User: The target is the minor capsid protein from Lactobacillaceae.

Target sequence: MDLDVQLCNFIRGLGGDAANCGLGFVPANGQLSLQMDPGSKATQTYFNGNQDMAMNFELSLNSDSYKTARDTLNPIADALTNLEELNSADGSFDFDHIEIAGMPFNQLIDNIGNVYWITNFIAYVTKNN

Starting minibinder: NNSLEELSKELLEEATSKMLKLAKAAKDMDPEGISEALKELKAIAKAYLMHPGLTPENSNIISKKMKDFKKFMIKAKAEKEAAQ

Every structure and every effect on binding here comes from computed models of the complex, not from measurement.

The first step is T55->S, in a binder loop. What happens?

Reply: T55 has no lasting contact with the target, and predicted affinity is essentially unchanged. Serine makes no contact either, so the missing methyl group seems to matter little. The starting design remains the template, the best design so far and the basis for the next mutation.

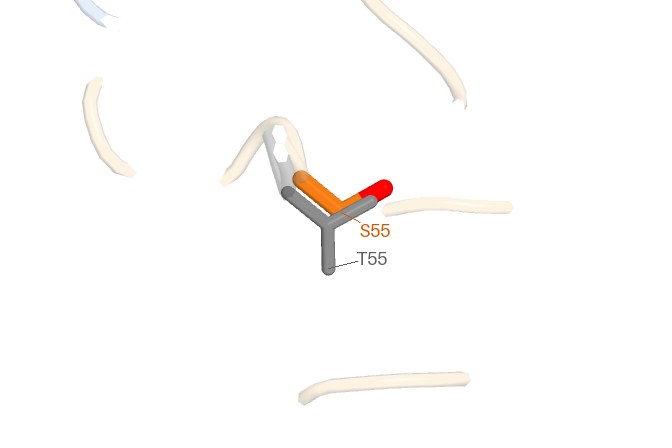
T55->S, with no target residue near enough to draw; close-ups show old side chains in gray, new ones in orange and target residues in blue. The close-ups each come from a single predicted structure, whose polar contacts are dashed; the text follows the consensus of the predictions, so the two can differ.

User: What about K46->L, in helix 2?

Reply: K46 lies against the target's Y46. Predicted affinity decreases, and the binder no longer has a reliable placement. Leucine is branched and uncharged, so it may be a poor substitute for a flexible chain that can run along a ring and end in a positive charge. The template keeps K46.

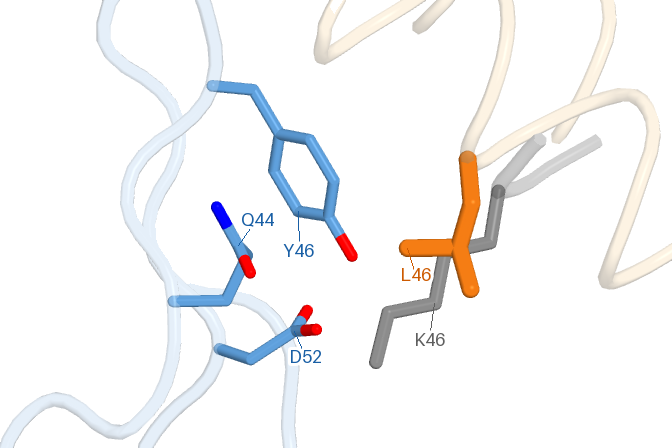
K46->L, laid onto the template's pose, with target Q44, Y46 and D52.

User: And K77->Y, in helix 3?

Reply: K77 forms a salt bridge with the target's E84. The mutation is predicted to be damaging, and the binding arrangement becomes uncertain. Tyrosine cannot supply the positive charge that pairs with glutamate, which is the likely cost. Lysine stays.

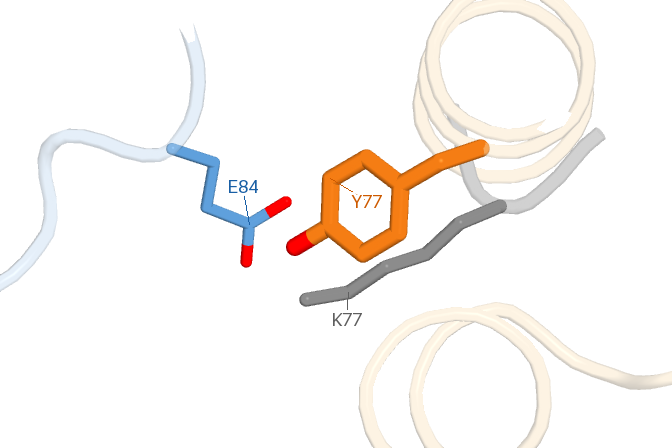
K77->Y beside target E84.

User: How does P56->E, early in helix 3, fare?

Reply: P56 only grazes the target's N48. This is a predicted loss, with no dependable model of the new contacts. So light a contact explains little, though proline's rigidity may help shape the turn into the helix. The template is unchanged.

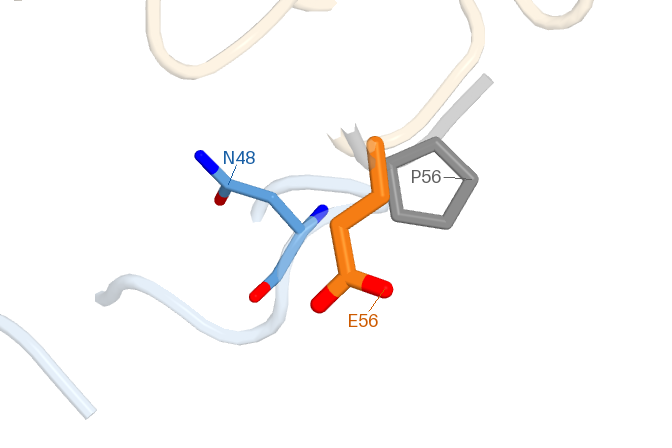
P56->E beside target N48.

User: What does S63->F do, further along helix 3?

Reply: S63 just reaches the target's N48. Predicted affinity increases greatly. The phenylalanine nestles against target Y46, N48, N50 and T126, probably filling space that serine leaves open. Binder P52 loses its packing against target F47, and binder K67 its packing against target D94, but the ring appears to outweigh both. This variant becomes the template.

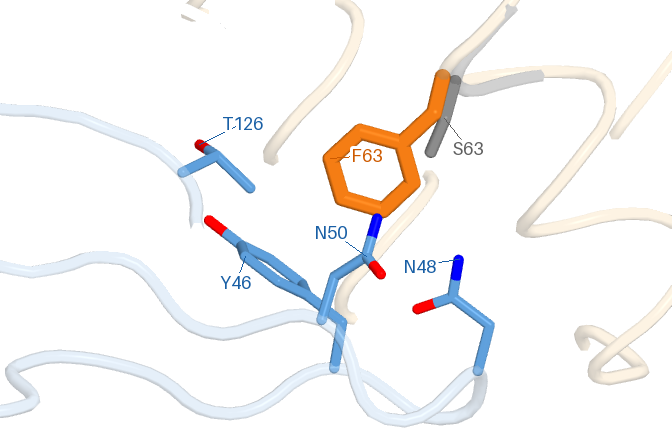
S63->F with target Y46, N48, N50 and T126.

User: One helical turn on, what about K67->R?

Reply: K67 still has a salt bridge to the target's D94. Arginine is predicted to stabilize the complex. It keeps that bridge and also packs against D94, while binder K46 gains a salt bridge to target D52. The broad guanidinium group plausibly offers more contact surface with the same charge. R67 is carried forward.

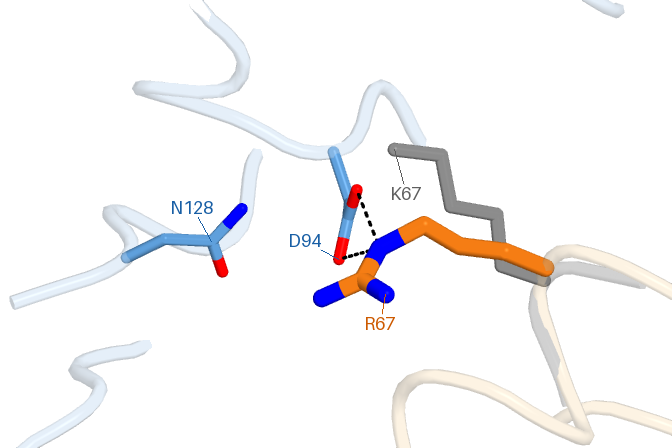
K67->R with target D94 and N128.

User: What comes of L54->W, in the loop between helices 2 and 3?

Reply: L54 brushes the target's F47. Predicted affinity falls sharply, and no trustworthy binding arrangement emerges. Tryptophan may be too bulky to fit here without displacing the loop, even with an aromatic partner nearby. L54 is retained.

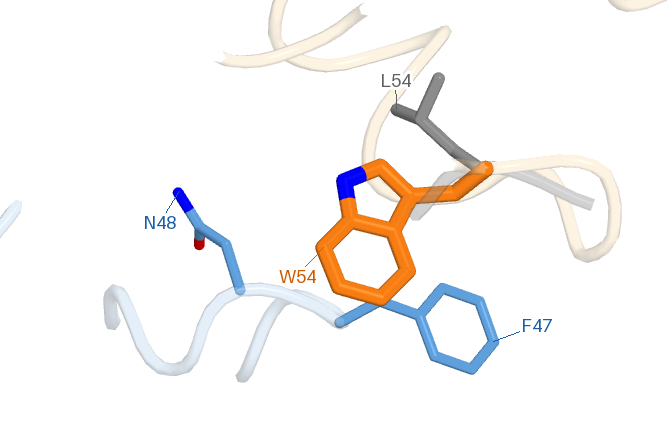
L54->W with target F47 and N48.

User: And A43->I, in helix 2?

Reply: A43 makes no consistent contact with the target. The result is a large predicted loss, leaving the binder's position unresolved. Target contacts don't explain it, but a larger, beta-branched residue could disturb the helix or its packing within the binder. The template keeps alanine.

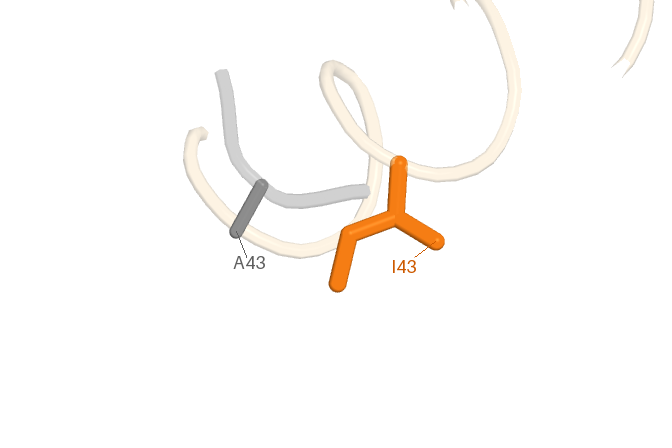
A43->I, laid onto the template's pose, with no target residue near enough to draw.

User: What happens with M50->I and H51->A together?

Reply: M50, at the end of helix 2, rests on the target's Q44, and H51, in the following loop, lightly touches target F47. The pair is predicted to be strongly damaging, and the complex has no reliable geometry. Isoleucine may lack methionine's reach and flexibility, but this step cannot separate the two mutations. Neither is kept.

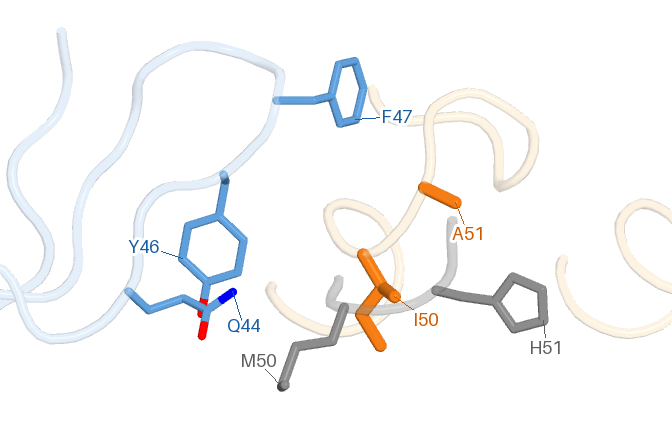
M50->I and H51->A with target Q44, Y46 and F47.

User: What if H51->A is paired with L22->I, in helix 1?

Reply: L22 has no regular target contact, and H51 has only its light touch on target F47. Predicted affinity rises. The new residues engage the target no more than the old ones, but binder L54 now packs against F47, and binder S59 hydrogen-bonds to target N48. The loop may settle closer, though neither mutation can be credited alone. Both enter the template, and M50->I now looks the likelier cause of the previous loss.

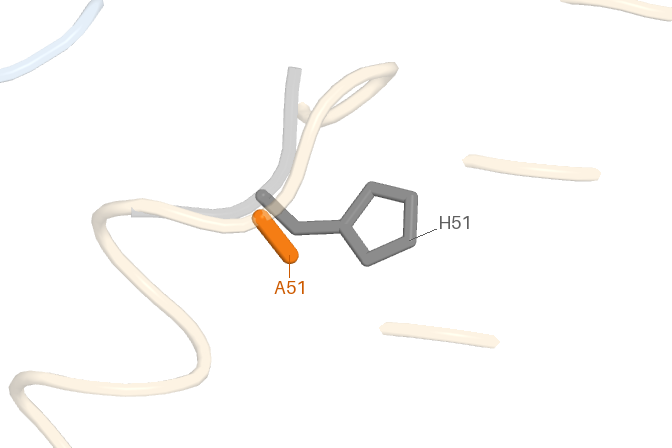
H51->A, with no target residue near enough to draw.

User: How about L38->I, in helix 2?

Reply: L38 skims the target's E84. The mutation is predicted to be tolerated, with no clear gain. Isoleucine makes the same marginal contact, suggesting that the shifted branch matters little here. The template keeps L38.

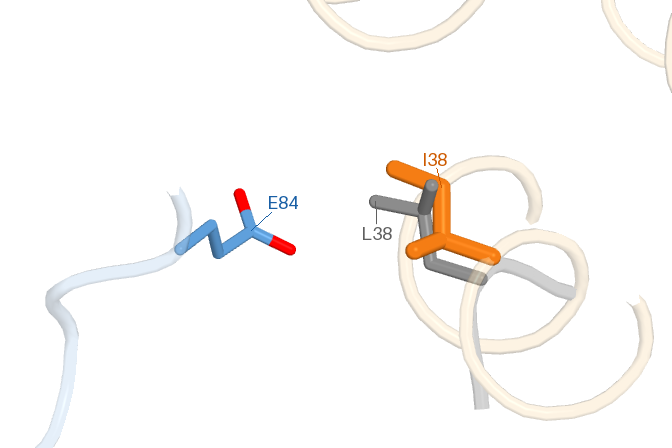
L38->I beside target E84.

User: Back at position 77, what does K77->H do?

Reply: K77 pairs with the target's E84 in this template too. Predicted affinity decreases. Histidine holds no stable target contact, although binder L38 now packs against E84 and binder K70 against target E85. Histidine is shorter and mostly neutral, so, as with tyrosine, the missing salt bridge is the probable cause. K77 stays.

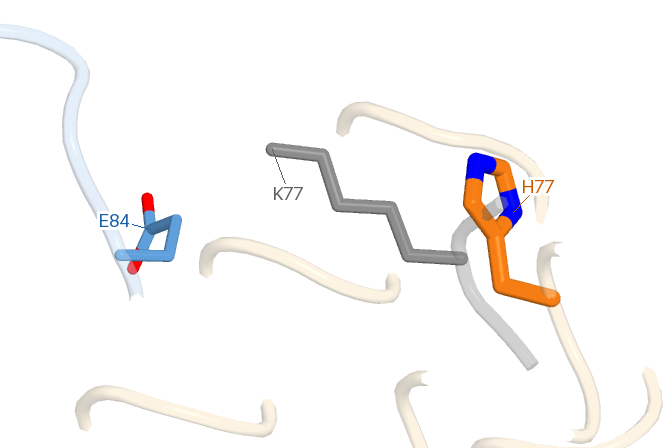
K77->H beside target E84.

User: What about N2->P with I74->L?

Reply: N2, at the start of helix 1, does not engage the target, while I74, in helix 3, lies against target E84 and E85. Predicted affinity holds about level. P2 adds no contact, and L74 covers the same glutamates, so either aliphatic side chain seems to suit their nonpolar portions. The pair is not adopted.

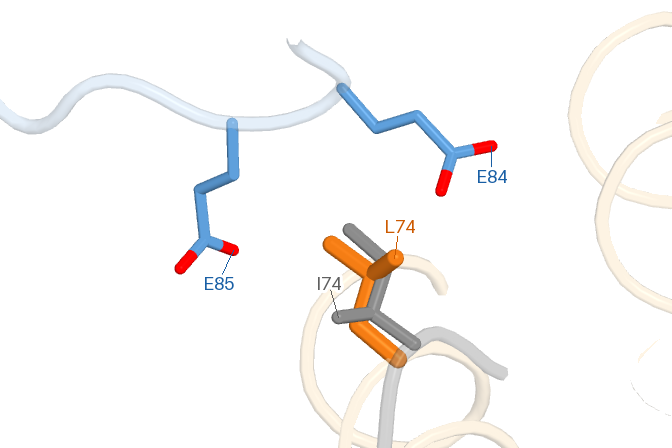
I74->L with target E84 and E85.

User: And I44->V, in helix 2?

Reply: I44 has no persistent target contact. The prediction shows no appreciable change in affinity. Valine also stays off the target, and the binder apparently accommodates the smaller side chain. The template stays as it is.

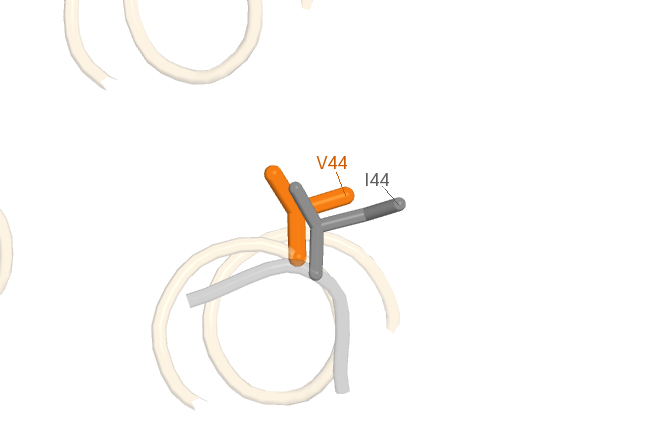
I44->V, with no target residue near enough to draw.

User: What happens when I44->V and I74->L are combined?

Reply: Of the two original residues, only I74 meets the target, at E84 and E85. The combination is predicted to be tolerated, without benefit. L74 preserves those contacts and V44 makes none, as might be expected of conservative replacements. Neither is carried forward from this step.

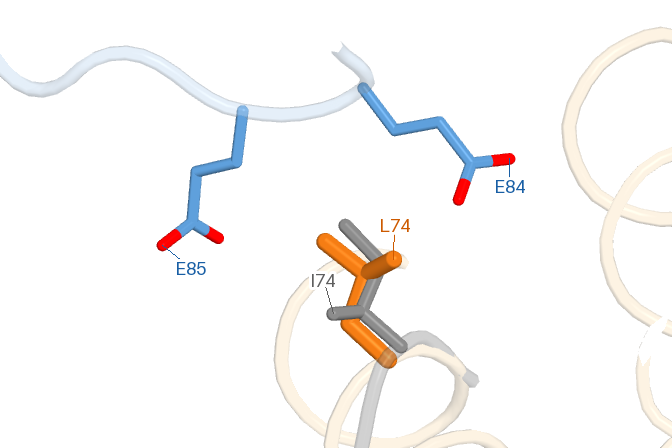
I74->L, from the variant with I44->V, beside target E84 and E85.

User: How does L49->F, in helix 2, turn out?

Reply: L49 sits against the target's Y46. Phenylalanine is predicted to destabilize the complex severely. It still contacts Y46, but binder K42 loses its packing against target D96, and hydrogen bonds disappear from binder S59 to target N48 and from binder K70 to the backbone of target E84. The larger ring may wedge the surfaces out of alignment. Leucine remains.

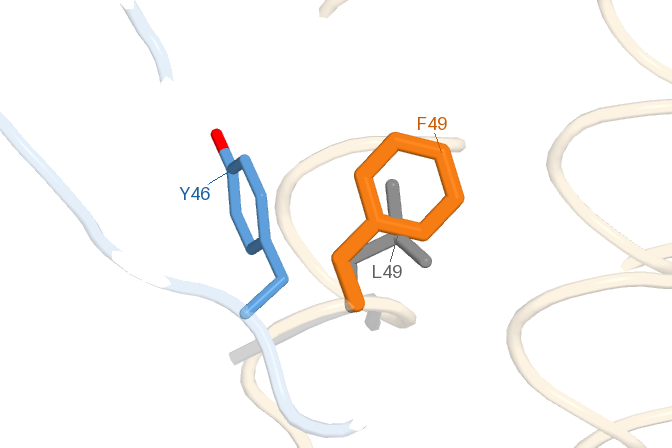
L49->F beside target Y46.

User: What about K46->R, A51->S and P52->F in one step?

Reply: K46 lies along the target's Y46 and forms a salt bridge with its D52, while loop residues A51 and P52 sit at the fringe of target F47. Predicted affinity falls steeply, and the new contacts cannot be read with confidence. Arginine might fit poorly, or replacing proline might loosen the loop, but no single mutation can be blamed. All are left out.

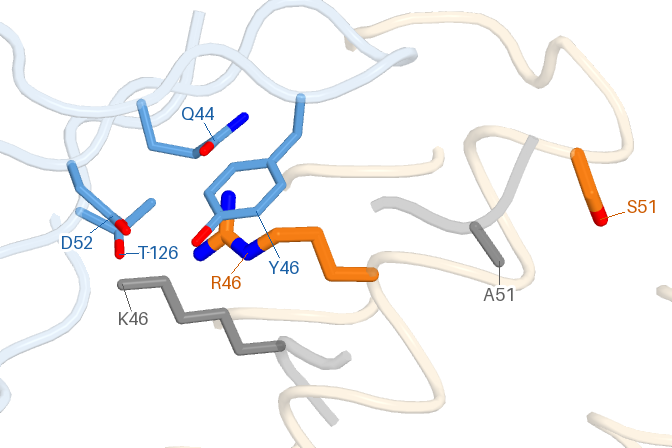
K46->R and A51->S, laid onto the template's pose, with target Q44, Y46, D52 and T126.

User: And E32->D, K42->T and I74->L together?

Reply: In helix 2, E32 has no sustained target contact, while K42 engages the target's D96 through packing, a salt bridge and a hydrogen bond to its backbone. I74 rests on target E84 and E85. The combination is predicted to be advantageous and becomes the template.

D32 stays off the target, T42 scarcely reaches D96, and L74 keeps the glutamate contacts. Target N48 loses its hydrogen bond from binder S59 and its packing with binder N60, and binder K70 no longer bonds to the backbone of target E84. These contacts don't explain the gain. I74->L makes little difference in the earlier pairs, which hints at a role for the other mutations, but none is isolated.

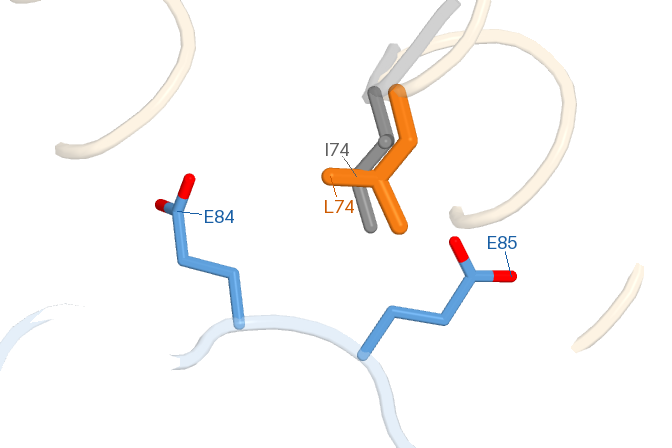
I74->L, from the variant with E32->D and K42->T, beside target E84 and E85.

User: What do S35->E and F63->P do?

Reply: S35, in helix 2, hydrogen-bonds to the target's E84, and F63 sits among target Y46, N48, N50 and T126. The predicted loss is large, with no convincing placement of the binder. Proline removes the aromatic ring and may kink helix 3, while glutamate could repel E84. Either or both may be responsible, and neither is kept.

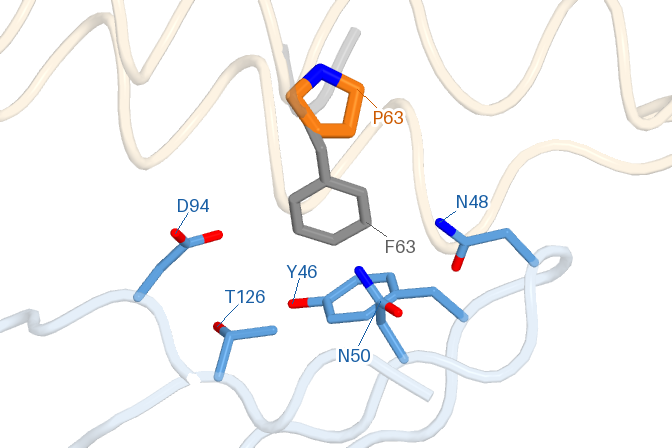
F63->P, laid onto the template's pose, with target Y46, N48, N50, D94 and T126.

User: Which design is best overall?

Reply: It is the current template, carrying L22->I, E32->D, K42->T, H51->A, S63->F, K67->R and I74->L. Its interface is modelled with confidence, and its predicted affinity is far above that of the starting design.

Final sequence: NNSLEELSKELLEEATSKMLKIAKAAKDMDPDGISEALKELTAIAKAYLMAPGLTPENSNIIFKKMRDFKKFMLKAKAEKEAAQ

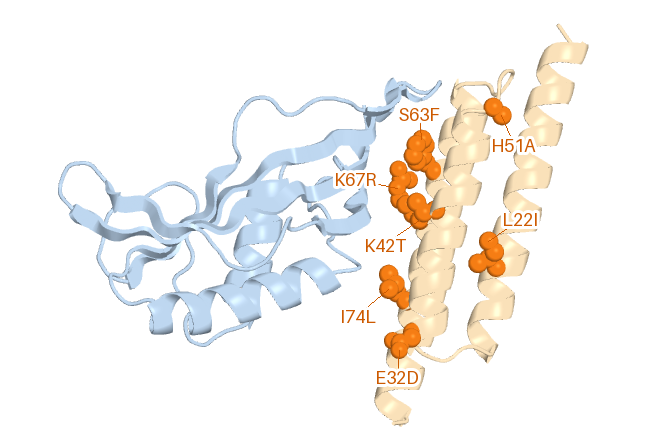
The whole final complex, with the target in pale blue, the binder in pale orange and side chains that differ from the start as orange spheres.

User: What does this target want from a binder?

Reply: The predictions favor closely fitted packing around the target's Y46. Binder F63 provides an aromatic ring there that also reaches target N48, N50 and T126. Binder K46, L49 and M50 meet Y46 with nonaromatic chains, and the flexible M50 extends to target Q44. Next to them, binder L54 and P56 cover target F47, while the small polar S59 and N60 meet target N48.

They also favor long, positive side chains opposite several target acids: binder K46 for D52 and D96, R67 for D94, and K77 for E84. The binder completes that patch with a hydrogen bond from S35 to E84, and leucine or isoleucine at 74 against target E84 and E85. Not every salt bridge appears necessary, since the best design does without binder K42.

The predictions argue against removing the charge at binder positions 46 or 77, putting bulky aromatics at 49 or 54, or replacing A43 with isoleucine or P56 with glutamate. Isoleucine at 50 and proline at 63 also look unfavorable, though that evidence comes only from combined mutations.